# Fitting a nanobody to a CC/Se motif protein

A binder has to treat two kinds of surface differently. Exposed aromatic rings reward a close nonpolar fit, whereas exposed backbone needs hydrogen-bond partners in the right geometry. The chosen site on the CC/Se motif family (seleno)protein of Bacillus alveayuensis presents both, and our binder is a nanobody of 121 residues. All structures and binding outcomes here are computed predictions, not measurements.

Target sequence: MGTIHLVVSEQVKNWIRKKGGIVTISLFEPVNCCAAGPEVTTSLRKPNTEQLFKHYKVDDISFFIHPHIFSTSEQLEITLKGFSKFKFLQVSGFRPF

Starting nanobody: QVQLQESGGGLVQAGGSLRLSCAASRSIDGMWLMNWYRQPPGMQRELVATIASDGSTWYADSVKGRFTISRDRARNTVYLQMNSLKPEDTGVYYCNAIEYYPEEDRQIFYWGQGTQVTVSS

Modelled complex:
């Protein structure tokens, strides 16, 4: 147990490939007063301390995922949102702490 | 760090209107994107409307023509004007802000706590 399945469409994989084929999913701790819990942040670069992350491969794409990110359904879905030059990755299916 | 607080939700009959507000704790001038999401009962959050740093906007097909996103930079507030409301618009509406750091293509998300919108038939 503890294995996470990453759900990523071909369209989203192609977008990630064009950006270098790497996605890092980290935790961002908001200030205590506003929290619905910790937030997930994304980056298209390897983390500086990649050994502290779990490494997942989906085809030729490397995902580095913070070990404290857990899934409510053992799946994390990665979708592409936004429009024009304002594109971003949305991570769904994780549970706080 | 930024704190977001939504207001303006409530109970409204189908065909009615509501205006949601999202007040930010600091200037929104530097925000790459300001979004409204909604979470219908028993479903995942879905993106409804976006206003980008250059003022351009985007809407989900289900709300085009009925919803308008806007911002007041002086008040650090983003609005969602919702007209011709339908029962399927029922859900918790969340304000979301995204800061973007281009050197690492890094995105930081900020979320409000949500405001309930209930549209009765």
């Amino acid at each position: 147990m503890g294995t996470i399945h990453l759900v990523v469409s071909e369209q989203v994989k192609n977008w990630i490939r064009k950006k270098g084929g790497i996605v890092t999913i980290s935790l961002f701790e908001p200030v205590n007063c506003c929290a619905a819990g910790p937030e997930v942040t994304t980056s298209l670069r390897k983390p500086n301390t990649e050994q502290l992350f779990k490494h997942y491969k989906v085809d030729d794409i490397s995902f580095f995922i913070h070990p404290h990110i857990f899934s409510t359904s053992e799946q994390l879905e990665i979708t592409l949102k936004g429009f024009s030059k304002f594109k971003f990755l949305q991570v769904s299916g994780f549970r706080p702490f | 760090q930024v704190q977001l607080q939504e207001s303006g939700g409530g109970l409204v009959q189908a065909g009615g209107s509501l205006r949601l507000s999202c007040a930010a704790s600091r200037s929104i001038d530097g925000m790459w994107l300001m979004n409204w999401y909604r979470q219908p009962p028993g479903m995942q959050r879905e993106l409804v409307a976006t206003i980008a740093s250059d003022g351009s906007t985007w809407y989900a097909d289900s709300v085009k023509g009925r919803f308008t996103i806007s911002r007041d930079r002086a008040r650090n507030t983003v609005y969602l004007q919702m007209n011709s409301l339908k029962p399927e618009d029922t859900g918790v509406y969340y304000c979301n802000a995204i800061e973007y750091y281009p050197e690492e293509d890094r995105q930081i998300f900020y979320w409000g706590q949500g405001t309930q919108v209930t549209v009765s038939s």

Numbering runs sequentially along each chain, not by an antibody scheme. In the starting model, the binder's CDR1 and CDR2 loops meet target F83, F86 and F88, while CDR3 runs alongside target T42 to R45 and also reaches F88.

Each candidate carries one swap in the binder and is compared with the parent sequence, the best design so far.

## S56I

Binder S56, in CDR2, rests against the loop residue F83 of the target. Binding-wise, the S56I variant is predicted to be impaired. Isoleucine still touches F83 but finds no new partner. A nonpolar group might seem ideal beside a ring, yet this one is probably too bulky for the space. The swap is dropped.

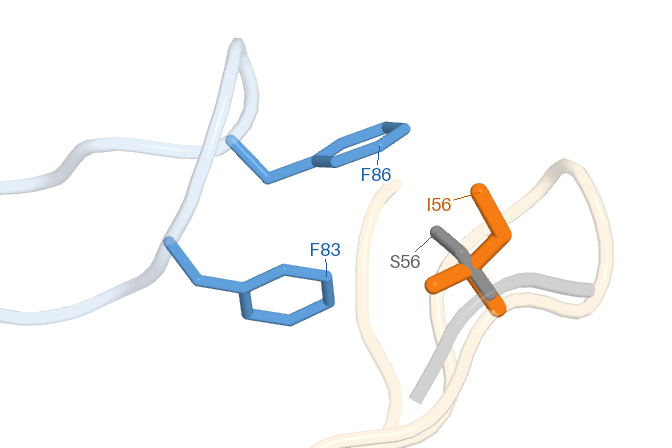
S56I beside target F83 and F86, with the old side chain in gray, the new one in orange and target residues in blue. Dashes in these pictures mark polar contacts in a single prediction; only those that persist from model to model count as bonds in the text.

## D105Q

In CDR3, D105 lies against target L44, shares a backbone hydrogen bond with it, and forms a salt bridge with target R45. The predicted effect of D105Q on binding is about neutral. Glutamine loses the salt bridge but retains the L44 contacts. The ion pair seems to contribute little, as is common where water competes for charges. The parent sequence stays.

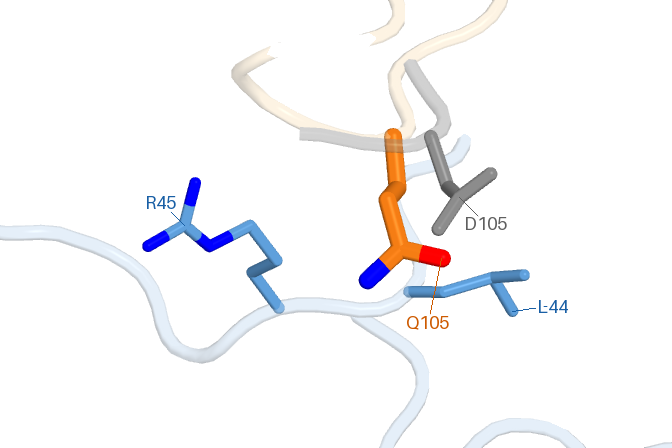
D105Q with target L44 and R45.

## T57V

T57 of CDR2 only grazes target F83. Under T57V, predicted affinity holds roughly steady. Valine, similar in shape but lacking the hydroxyl, remains just as peripheral. Elsewhere, binder Q1 gains contact with target P30, and binder Q113 with target A35, to no evident benefit. We keep threonine.

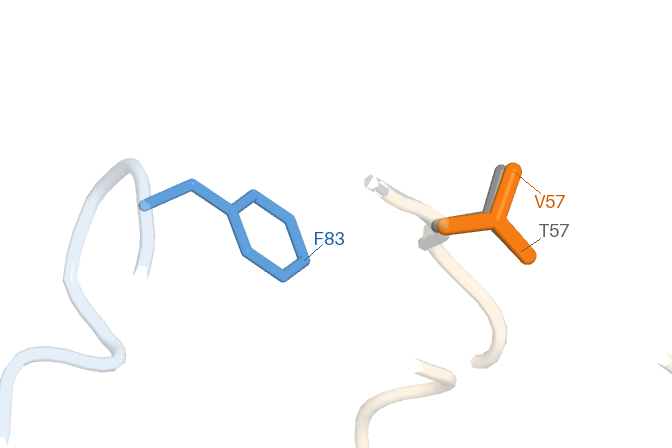
T57V near target F83.

## E104Q

E104, in CDR3, makes a hydrogen bond to target S43 that involves backbone. Binding-wise, the E104Q variant is modelled as essentially unchanged. That bond survives, although binder Q1 loses contact with target F28. The negative charge appears unnecessary, but removing it offers no advantage, so the swap is not adopted.

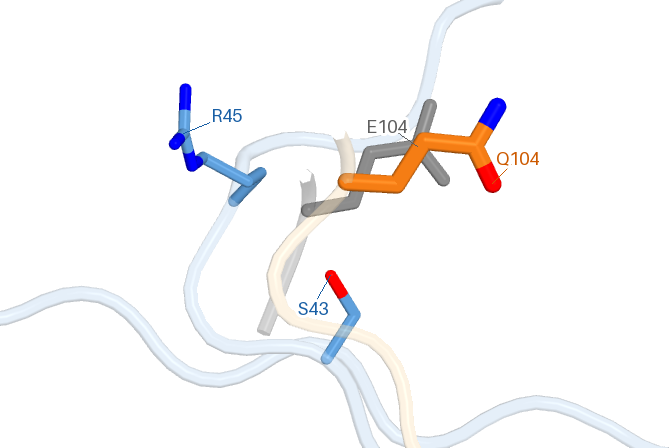
E104Q with target S43 and R45.

## D54Y

D54 of CDR2 sits against the target's loop residue F86. The prediction for D54Y is unfavorable for binding. Tyrosine makes no lasting contact with the target, and the salt bridge from binder D105 to target R45 also disappears. Since D105Q tolerates losing that bridge, the missing F86 contact is the likelier cause: a ring placed near another ring does not necessarily stack. Aspartate stays.

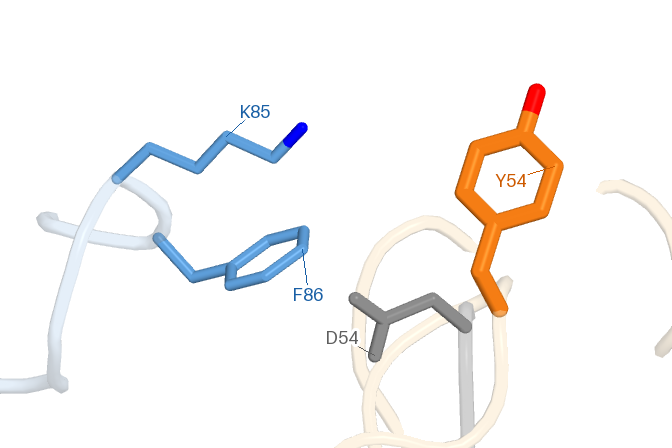
D54Y near target K85 and F86.

## F109K

The CDR3 ring of F109 meets F88 on a target strand. Under F109K, predicted affinity goes down sharply. Lysine still touches F88 and adds a hydrogen bond to the backbone of target L89. Meanwhile, binder Q107 loses its side-chain hydrogen bond to target T42, and binder Q1 leaves target F28. The new bond probably cannot repay the cost of replacing a ring with a charged chain in nonpolar surroundings. The candidate is set aside.

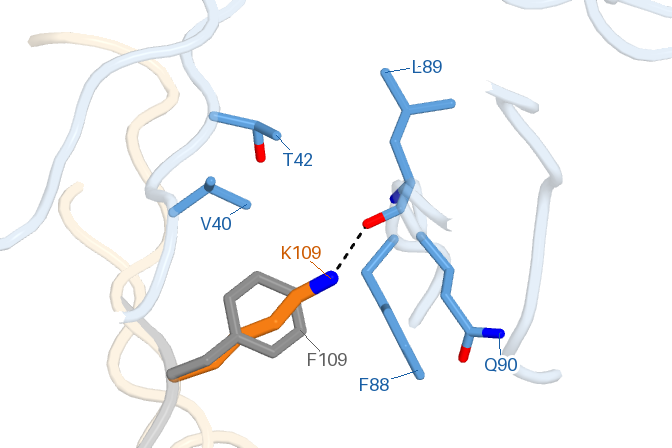
F109K among target V40, T42, F88, L89 and Q90.

## L33I

L33, in CDR1, contacts both F86 and F88 of the target. Binding-wise, the L33I variant is expected to be weaker. Isoleucine reaches the same rings, so the contacts alone do not explain the decline. Its branch lies closer to the backbone, which may spoil the fit. Leucine is retained.

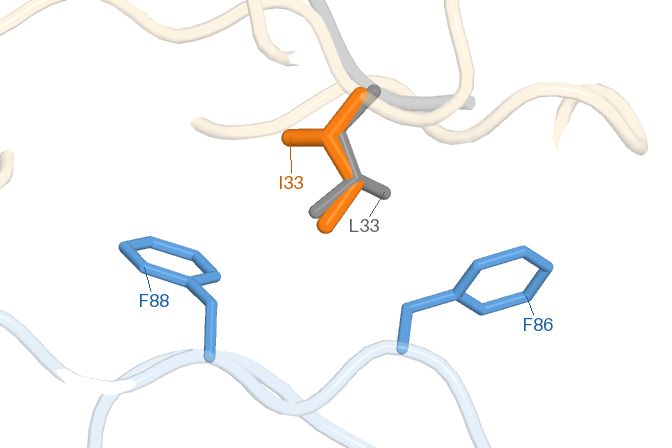
L33I with target F86 and F88.

## D105E

We return to D105, with its L44 contacts and its salt bridge to target R45. D105E has no appreciable effect on predicted binding. The longer glutamate keeps the backbone bond and the contact with L44, but loses the bridge despite its charge. As with glutamine, the L44 interactions seem sufficient. The parent sequence stands.

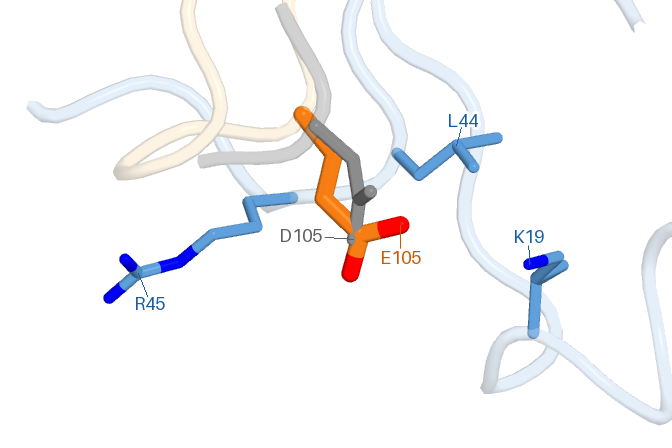
D105E with target K19, L44 and R45.

## T57S

Binder T57 lies at the fringe of target F83. Under T57S, computed affinity stays about level. Serine also just brushes the ring. Neither the methyl removed here nor the hydroxyl removed by valine appears important, and the swap is not carried forward.

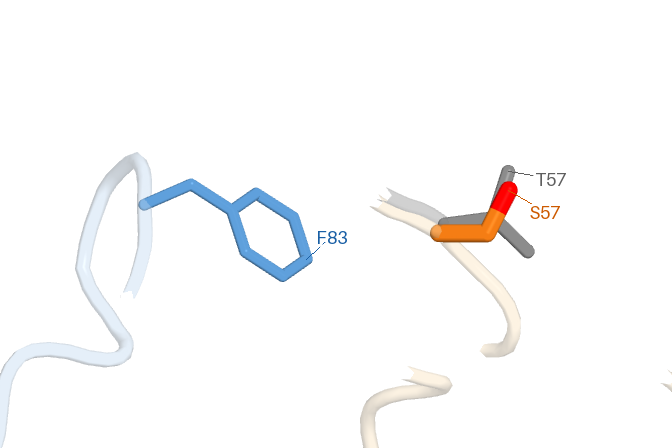
T57S near target F83.

## W58Y

W58 of CDR2 sets its large indole against target F83. Binding-wise, the W58Y variant is predicted to be worse. Tyrosine preserves the contact, but its smaller ring plausibly covers F83 less well. Being aromatic is evidently not enough, and we keep tryptophan.

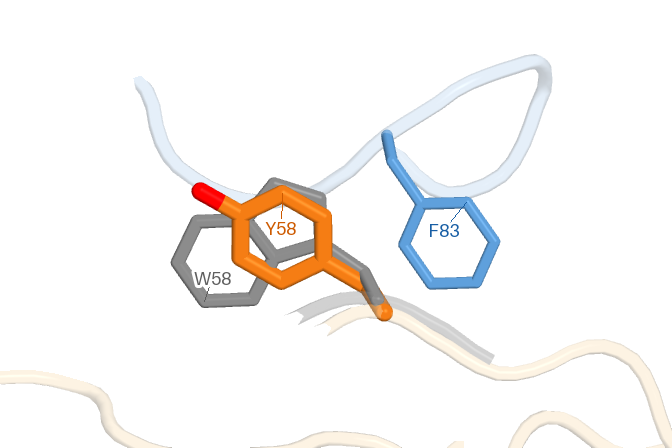
W58Y against target F83.

## S56W

Back in CDR2, the small S56 touches target F83. For S56W, the computed effect on binding is strongly unfavorable. Tryptophan remains against F83, while the distant salt bridge between binder D105 and target R45 is lost. Isoleucine hurts and the larger tryptophan hurts more, a trend that suggests crowding. Serine stays.

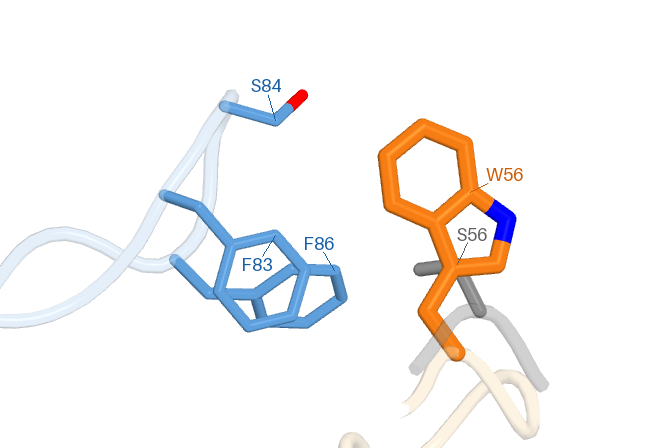
S56W with target F83, S84 and F86.

## S53K

S53, also in CDR2, has only glancing contact with target F86. Under S53K, expected affinity is much the same. Lysine is equally marginal, and its charged end can presumably stay in water. The parent sequence is kept.

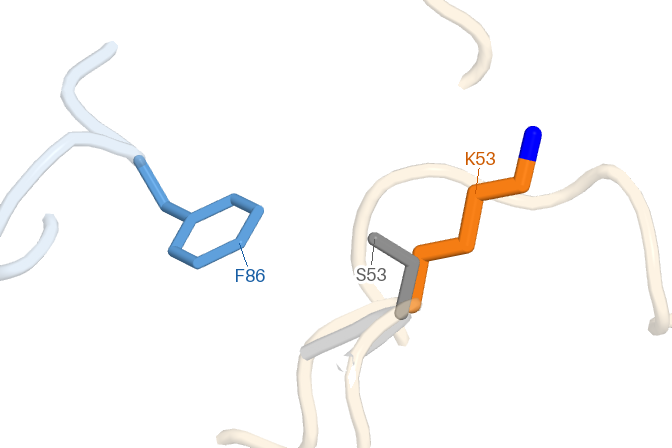
S53K near target F86.

## F109I

Binder F109 supplies a ring against target F88. Binding-wise, the F109I variant is modelled as impaired. Isoleucine loses F88 and merely skims target V40. It fares less badly than lysine, which suggests that nonpolar character helps but that phenylalanine's reach and flat face matter too. The swap is rejected.

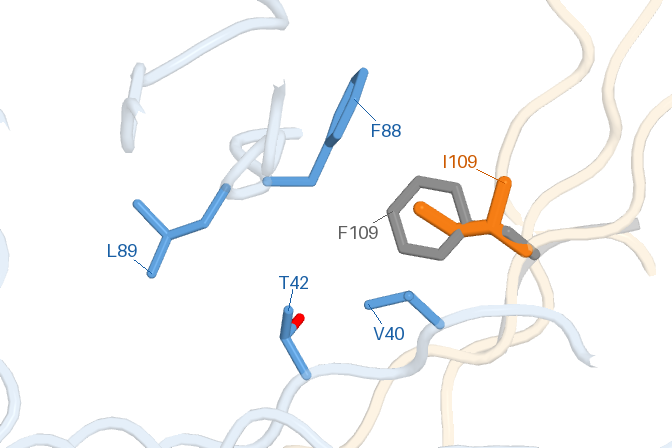
F109I among target V40, T42, F88 and L89.

## L33A

L33 spans target F86 and F88 in the parent sequence. L33A comes out unfavorable for predicted binding. Alanine holds no persistent target contact. Binder W32 now touches F88 and binder A52 touches F83, but these gains apparently fail to compensate. Taken with L33I, this suggests that both leucine's size and its shape count. It remains in place.

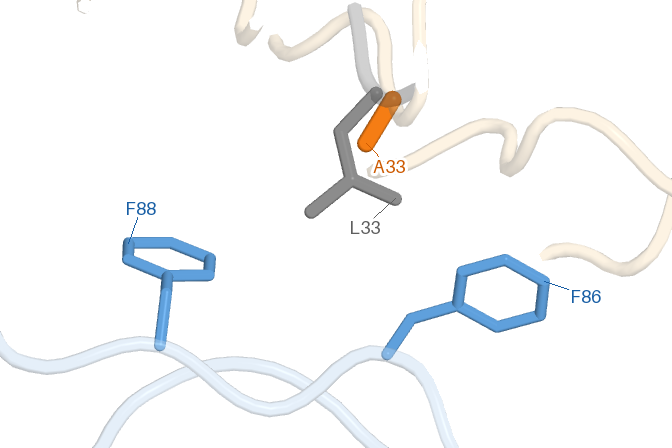
L33A near target F86 and F88.

## Q107L

Q107 of CDR3 pairs its backbone with that of target T42. Its side chain hydrogen-bonds to T42 and to the backbone of target K87, and lies against target F88. Under Q107L, predicted affinity goes up. Leucine keeps the backbone pairing and the F88 contact while giving up the side-chain hydrogen bonds. Those bonds may do little more than replace bonds to water, whereas burying a nonpolar group beside F88 can bring a net gain. This candidate becomes the parent sequence.

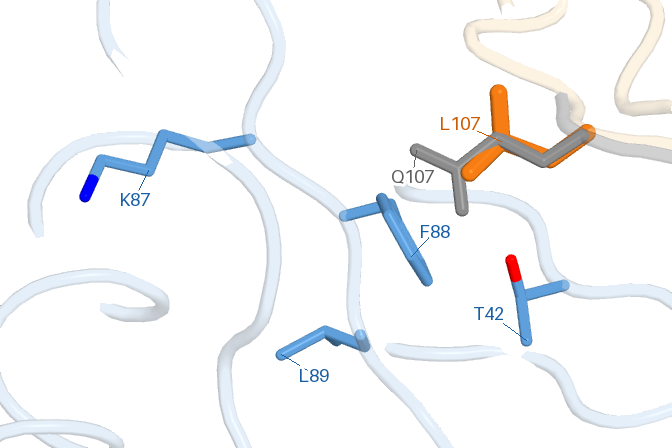
Q107L among target T42, K87, F88 and L89.

## L107Y

In the new parent sequence, L107 pairs with the backbone of target T42 and touches target F88. Binding-wise, the L107Y variant is predicted to be improved. Tyrosine preserves both interactions and also reaches target L44. Its ring probably covers more of the nonpolar surface between L44 and F88, and no hydrogen bond from its hydroxyl is evident. The swap is carried forward.

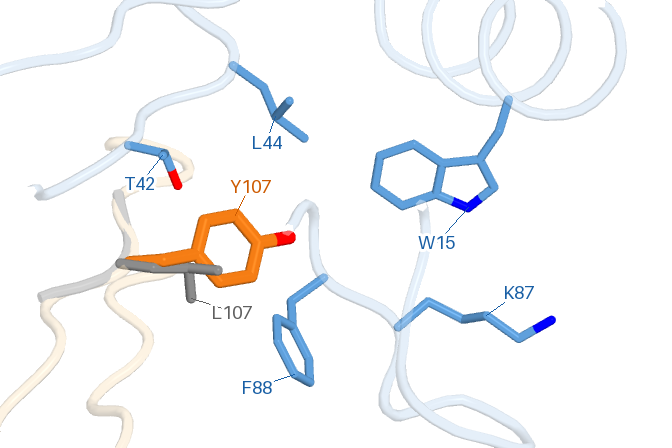
L107Y among target W15, T42, L44, K87 and F88.

## What this target wants from a binder

The best design overall differs from the start only by Q107Y. It is predicted to bind better, and its interface is modelled with confidence.

Final nanobody: QVQLQESGGGLVQAGGSLRLSCAASRSIDGMWLMNWYRQPPGMQRELVATIASDGSTWYADSVKGRFTISRDRARNTVYLQMNSLKPEDTGVYYCNAIEYYPEEDRYIFYWGQGTQVTVSS

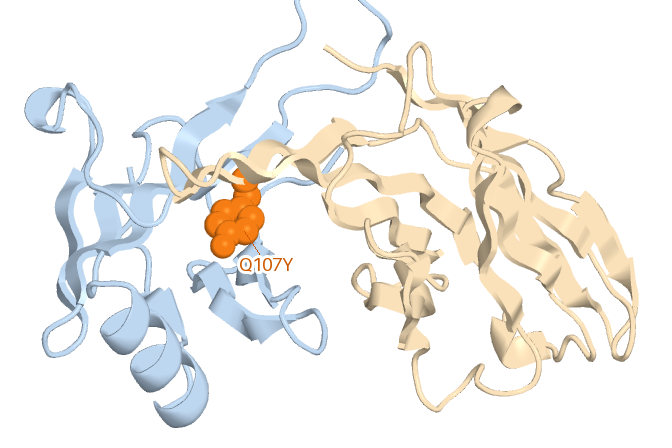
The whole final complex, with the target in pale blue, the binder in pale orange and the changed side chain, Y107, as orange spheres.

The predictions favor closely fitted nonpolar contact with target F83, F86, F88 and L44. On the binder, that means tyrosine at 107 to span L44 and F88, phenylalanine at 109 against F88, leucine at 33 against F86 and F88, and tryptophan at 58 against F83. Compact residues suit the neighboring CDR2 positions, with serine at 56 and aspartate at 54.

Backbone pairing of binder 105 and 107 with target L44 and T42 persists through every swap at those positions and looks worth preserving. The salt bridge to target R45 appears optional, and binder positions 53, 57, 104 and 105 tolerate the swaps tried without gaining from them.

The models argue against bulk at 54 or 56, a smaller ring at 58, a shortened or reshaped side chain at 33, and losing the ring at 109, especially to a positive charge. At this site, they favor covering the nonpolar surface well over collecting side-chain hydrogen bonds.